# Designing a minibinder against a PIN domain nuclease

The target is a PIN domain nuclease from Nitrospirota.

Target sequence: MSKLVVDASVAIKWYVPEVYSKESIKLLSPAFELYVPDLLFSEIGNILWKHRMKGELSREKSQTIIAAISTVLFSVATSHSLMLNALNIACKYHRTFYDSVYIALAEKQNCRFVTADLKLYNALKNGPLKKYILWVEDIPNA

Starting binder sequence: SRAEEALRRLRRILEETENPRLREMIEVLIEIVELMERRGREIVDLVIVDKETDEMYRIVIQRRRPQ

The predicted pose of the binder on its target:
Amino acid sequence: MSKLVVDASVAIKWYVPEVYSKESIKLLSPAFELYVPDLLFSEIGNILWKHRMKGELSREKSQTIIAAISTVLFSVATSHSLMLNALNIACKYHRTFYDSVYIALAEKQNCRFVTADLKLYNALKNGPLKKYILWVEDIPNA
Amino acid sequence: SRAEEALRRLRRILEETENPRLREMIEVLIEIVELMERRGREIVDLVIVDKETDEMYRIVIQRRRPQ
Repeated sequence: MSKLVVDASVAIKWYVPEVYSKESIKLLSPAFELYVPDLLFSEIGNILWKHRMKGELSREKSQTIIAAISTVLFSVATSHSLMLNALNIACKYHRTFYDSVYIALAEKQNCRFVTADLKLYNALKNGPLKKYILWVEDIPNA
Repeated sequence: SRAEEALRRLRRILEETENPRLREMIEVLIEIVELMERRGREIVDLVIVDKETDEMYRIVIQRRRPQ
């Protein structure tokens, strides 16, 4: 199985159809082993909250999405386990701490961090962290 | 089988929706369910909410615990 770290920008596309949902849904294939920091769940909660504030998602449907994502077989890493390496990455490469948590997990698992955040991808694709980043359109077929 | 039921539901969604994003997702999901059936593995409970129509689609596949 191929290992990938997943961020909230990709995972939300499994539940709410939008651009790159077709690519993102490939990750639910049994060909992949999915790794996430526990931070992911807070980020999903925040995305759902924003959709609710815009009137785009009801309370019931947001709760149903939360229940569904809880059933996905993630390998979850605690923030405590990632904290030192994330801080070192953030300081050395001038990235936010939160982005660096995902990068630290990718480094720990010797795999890539798949993202649909174009600003993040562009910031990393030509630098020393490029080996840890994967653009959502480049997710391999199983 | 649960995989056959999931495939029937997915194909029905394709008949019901004109949302191109949702249709593309469902086509990939059909491939994934077929692959999971061949490998004897199941995907988890999946919910898709079309924010344009406020329709909710639930596809439930019985889970088998990984080794």

All structures and binding changes described here are computational predictions, not experimental observations.

## 1. Asp45Pro/Ile48Gly

Can Asp45Pro/Ile48Gly be regarded as beneficial for engagement of the target?

No, it is predicted to be highly detrimental, so the starting design remains the parent, the best design so far. Both swaps lie in the binder's first strand. Gly48 gives up isoleucine's contact with target Pro17, and binder Leu22 loses that contact too. Pro45 sits closer against target Thr71, but proline and glycine both tend to destabilize strands, so either could be responsible.

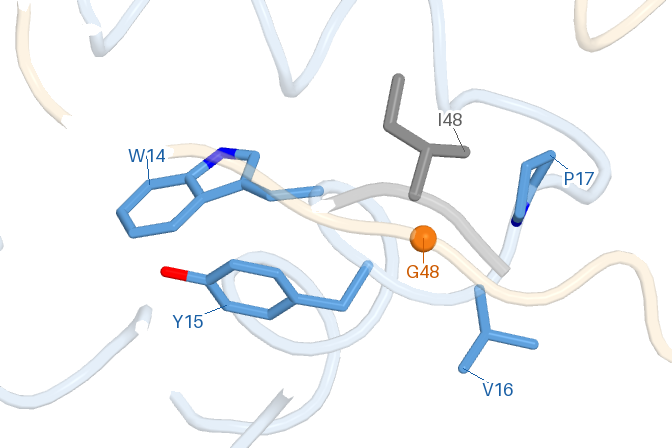
Ile48Gly beside target Tyr15 and Pro17, with the old side chain gray, the new residue orange and target residues blue. In every panel, a dashed line is a polar contact in that particular model; the text counts only contacts that most of the models share.

## 2. Leu35Phe/Arg39Met

Does Leu35Phe/Arg39Met disrupt the binder's association with the target?

Yes, predicted association is severely disrupted. In the parent's second helix, Leu35 rests on target Pro30, while Arg39 grazes Pro30 and Ala31. The candidate cannot be placed reliably on the target, so crowding by the larger phenylalanine is only a guess.

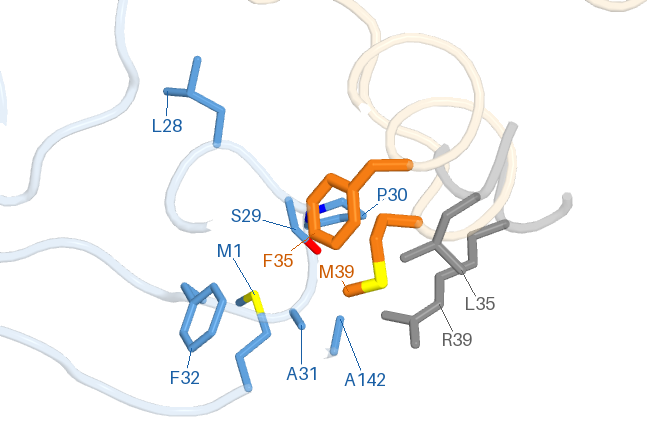
Leu35Phe/Arg39Met, overlaid on the parent's pose near target Pro30 and Ala31.

## 3. Ile48Leu/Pro66Asp

Would you expect Ile48Leu/Pro66Asp to help this binder engage the target?

No, it is expected to hinder engagement. Binder Leu48 loses the packing against target Pro17 and only brushes Trp14 and Tyr15. Binder loop position 66 has no lasting contact either way. Isoleucine's shape therefore seems to matter, beyond its hydrophobicity.

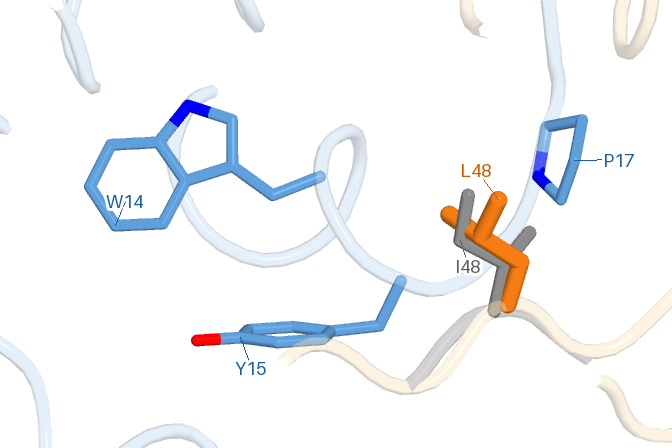
Ile48Leu with target Trp14, Tyr15 and Pro17.

## 4. Leu35Val/Asp50Glu

Is Leu35Val/Asp50Glu beneficial for engagement of the target?

No, it is predicted to be inconsequential, and the parent stays. Binder Val35 still reaches target Pro30, suggesting that a smaller aliphatic group suffices. In the binder's first strand, position 50 loses a faint contact with target Pro17, while Asp45 gains a backbone hydrogen bond to target Thr71.

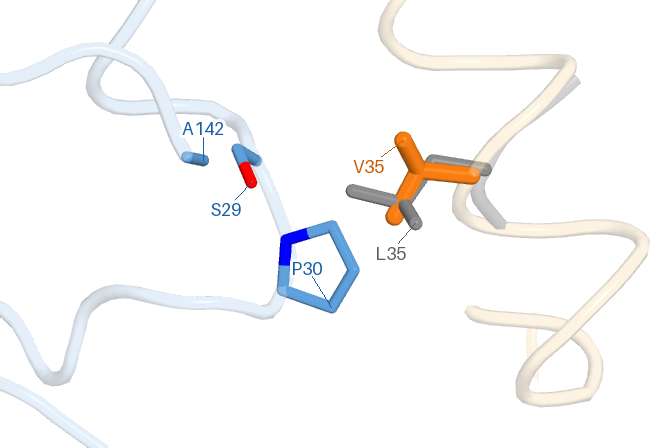
Leu35Val next to target Ser29 and Pro30.

## 5. Arg21Tyr/Val44Tyr

Does Arg21Tyr/Val44Tyr disrupt association with the target?

No, modelled association is essentially unaffected, and neither swap is kept. On the binder's second helix, Tyr21 covers target Pro17, Glu18 and Val19 as arginine does, so a positive charge seems dispensable there. On its first strand, position 44 trades contact with target Thr71 for Leu28.

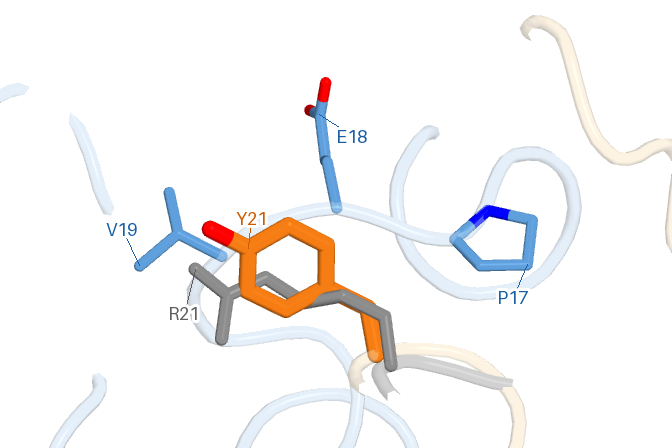
Arg21Tyr alongside target Pro17, Glu18 and Val19.

## 6. Met56Lys/Arg63Asn

Should Met56Lys/Arg63Asn help the binder engage its target?

No, the prediction is that it hinders engagement. Met56, in the binder's second strand, lies against target Lys61 and Thr64. Lysine keeps only the Lys61 contact and brings like charges together, a plausible penalty. Binder loop position 63 also loses a marginal contact with target Leu73.

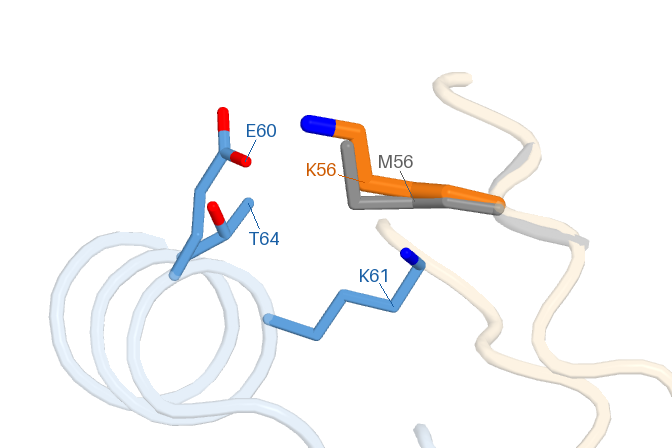
Met56Lys near target Glu60, Lys61 and Thr64.

## 7. Leu22Met/Ile48Val

Can Leu22Met/Ile48Val be considered beneficial for engagement?

No, it is computed to be detrimental. Both binder positions, one helical and one in a strand, still meet target Pro17, and binder Arg39 even gains packing against target Pro30. Valine may fill the space less fully than isoleucine, but the contacts do not explain the decline.

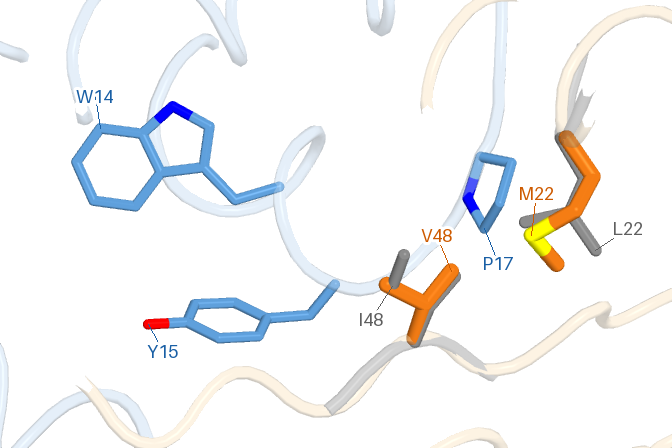
Leu22Met/Ile48Val with target Trp14, Tyr15 and Pro17.

## 8. Asp45Ser/Met56Val

Is association with the target disrupted by Asp45Ser/Met56Val?

Yes, predicted association is disrupted. Binder Ser45 skims target Ala68 and Thr71 as aspartate does, but the shorter Val56 keeps target Lys61 and loses Thr64. Binder Asp54 also loses its backbone hydrogen bond to Lys61, although binder Lys51 picks up target His51. Reduced reach at position 56 may contribute.

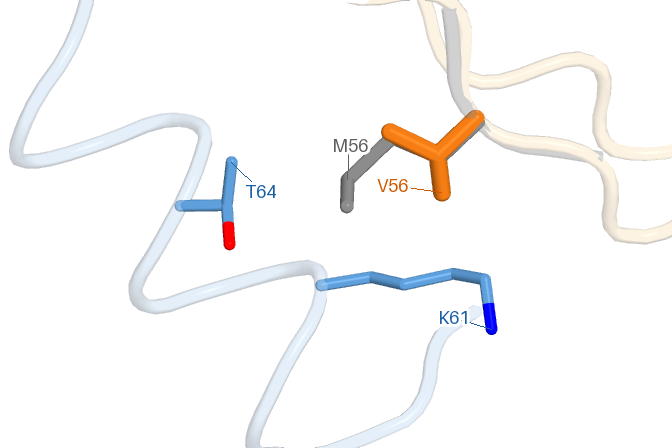
Met56Val opposite target Lys61 and Thr64.

## 9. Met25Leu/Val28Trp

Would you expect Met25Leu/Val28Trp to help engagement?

No, it is expected to hinder engagement greatly. On the parent's second helix, Met25 nestles among target Trp14, Pro17 and Ser21, and Val28 meets target Ile25 and Lys26. No dependable bound arrangement emerges for the candidate. Tryptophan may be too bulky between the helices, or branched leucine may fit poorly where flexible methionine sits.

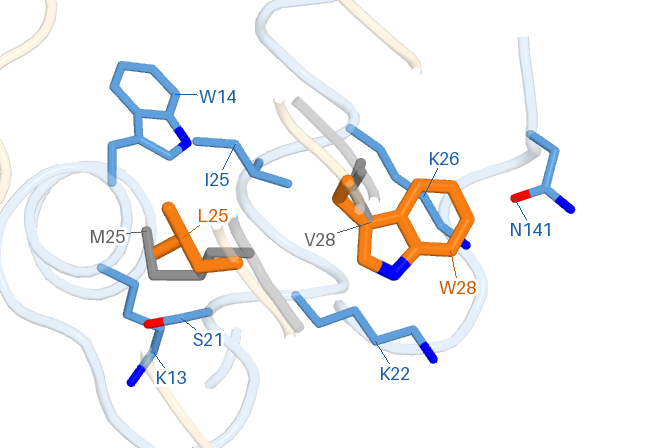
Met25Leu/Val28Trp near target Trp14, Ser21, Ile25 and Lys26.

## 10. Ile43Leu/Lys51Leu

Can Ile43Leu/Lys51Leu be regarded as beneficial for engagement?

Yes, it is predicted to be beneficial, and this candidate becomes the parent. Binder loop residue Lys51 touches target Val16 and forms a salt bridge with Glu18. Leucine gives up the bridge, keeps Val16 and adds target His51 and Leu57. Covering this largely nonpolar patch may be worth more than an exposed ion pair, though the swap is not tested alone.

Binder loop position 43 loses a light touch on target Leu28. Binder Val49 also lets go of target Leu57, and Asp54 loses its backbone hydrogen bond to target Lys61.

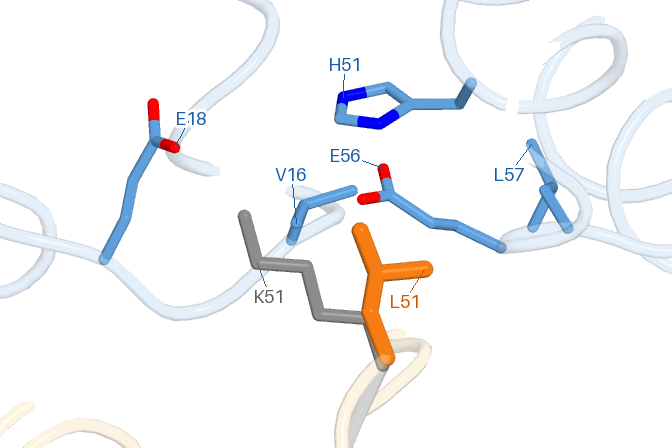
Lys51Leu among target Val16, Glu18, His51 and Leu57.

## 11. Val44Leu/Glu52Leu

Does Val44Leu/Glu52Leu disrupt the binder's association with the target?

No, modelled association is promoted, and both swaps join the parent. Binder Leu44 leaves target Thr71 and only grazes Leu28, while loop position 52 has no stable contact before or after.

The benefit may be indirect, through a resettling of the interface. Binder Met25 gains target Ile25, binder Leu46 gains target Trp14, and binder Val49 regains target Leu57. In exchange, binder Ile32 and Leu51 lose target Leu28 and Leu57, respectively.

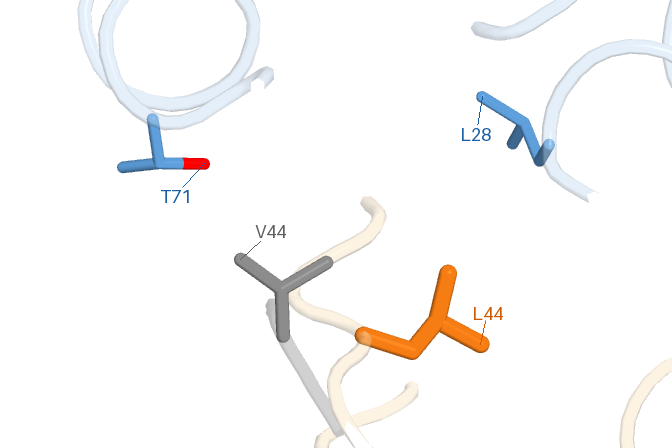
Val44Leu with target Leu28 and Thr71.

## 12. Arg41Tyr/Met56Leu

Is Arg41Tyr/Met56Leu likely to help the binder engage the target?

No, it is predicted to hinder engagement. Binder Leu56 retains target Lys61 and Thr64, while loop position 41 loses only a glancing contact with target Met1. Elsewhere, binder Leu46 comes away from target Trp14 and Leu28, a loss of hydrophobic packing that may explain the result.

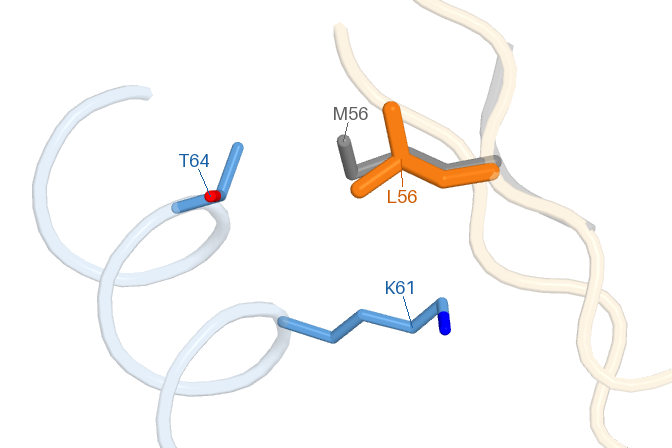
Met56Leu beside target Lys61 and Thr64.

## 13. Leu44Gln/Val49Ile

Can Leu44Gln/Val49Ile be counted as beneficial for engagement?

No, it is computed to be strongly detrimental. In the binder's first strand, Ile49 preserves valine's backbone hydrogen bond with target Tyr15 and its packing against Leu57, Lys61 and Ile65. Polar Gln44 shifts from target Leu28 to brush Thr71, Val72 and Leu73, and binder Leu46 loses target Trp14. These modest changes do not fully explain so large a drop.

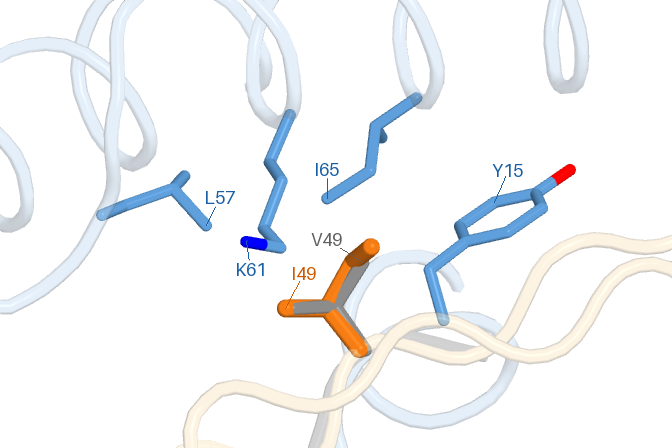
Val49Ile among target Tyr15, Leu57, Lys61 and Ile65.

## 14. Met36Leu/Asp54Gly

Does Met36Leu/Asp54Gly disrupt association?

Yes, association is disrupted in the prediction. Leu36, on the binder's second helix, keeps methionine's contact with target Pro30. In the second strand, Gly54 replaces a salt bridge to target Lys61 with a backbone hydrogen bond. The missing charge or a floppier strand could be the cost.

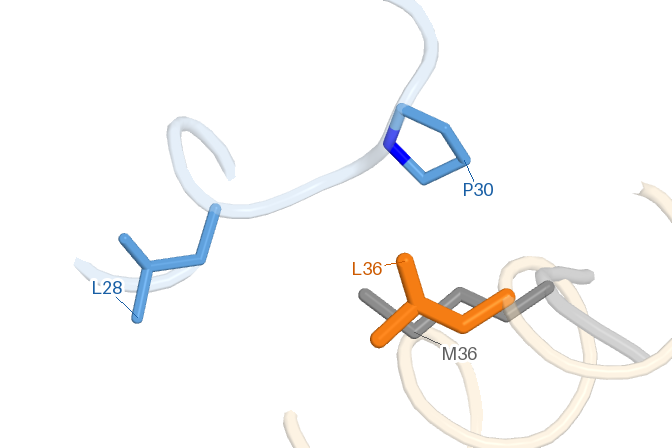
Met36Leu near target Leu28 and Pro30.

## 15. Val49Tyr/Glu55Leu

Would you expect Val49Tyr/Glu55Leu to help this binder engage the target?

No, it is expected to hinder engagement severely, and the candidate's placement is uncertain. The parent's Val49 tucks against target Leu57, Lys61 and Ile65, whereas Glu55, in its second strand, only skims Lys61. Tyrosine may overfill valine's site and disturb the backbone pairing with target Tyr15.

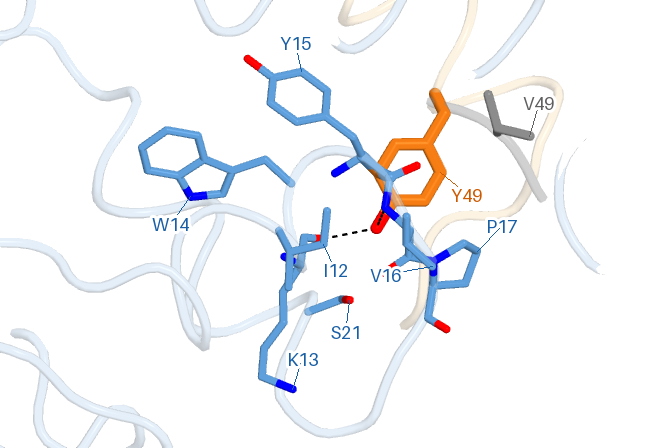
Val49Tyr with target Trp14, Tyr15, Val16 and Pro17.

## 16. Glu24Ser/Leu46Tyr

Is Glu24Ser/Leu46Tyr beneficial for engagement of the target?

No, it is predicted to be highly detrimental, with no trustworthy model of the complex. The parent's helical Glu24 lies against target Lys22, and its strand residue Leu46 fits among target Trp14, Tyr15 and Leu28. A larger ring with a polar hydroxyl may not suit that hydrophobic site, and serine removes an acid beside a lysine.

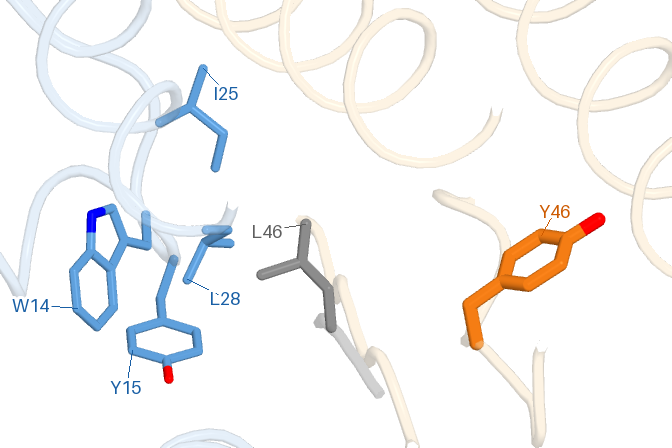
Leu46Tyr, overlaid on the parent's pose with target Trp14, Tyr15, Ile25 and Leu28.

## The resulting design

Candidate 11 is the best overall. It carries Ile43Leu/Val44Leu/Lys51Leu/Glu52Leu and is predicted to engage the target far better than the starting design.

Final sequence: SRAEEALRRLRRILEETENPRLREMIEVLIEIVELMERRGRELLDLVIVDLLTDEMYRIVIQRRRPQ

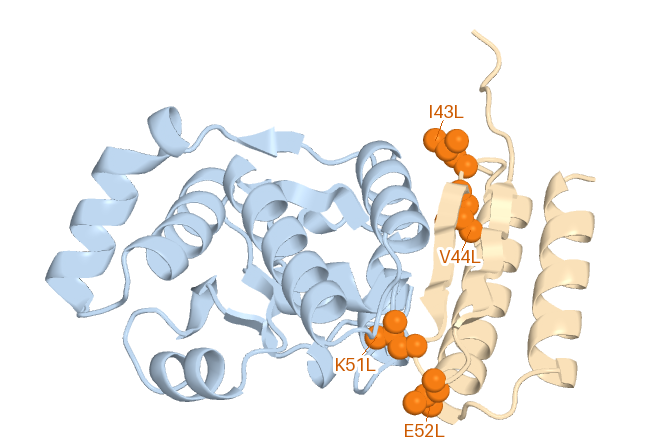
The final complex, with the target pale blue, the binder pale orange and side chains that differ from the start as orange spheres.

## What this target wants from a binder

The predictions favor a mostly aliphatic face built from the binder's second helix and its strands. Because the swaps come in pairs, individual preferences are inferences.

In the first strand, they favor Leu46 against target Trp14, Tyr15 and Leu28, Ile48 against target Pro17, and a compact Val49 whose backbone pairs with target Tyr15. On the helix, flexible Met25 and small Val28 suit the surface around target Ile25. Binder position 35 tolerates leucine or valine, and position 21 arginine or tyrosine. Leucine at binder position 51 suits target Val16 and His51, while target Lys61 is best served by an acidic Asp54 and a long, nonpolar Met56.

The predictions disfavor aromatic bulk at binder positions 28, 35, 46 and 49, proline or glycine swaps in the strands, and even conservative replacements of Ile48, Val49 or Met56.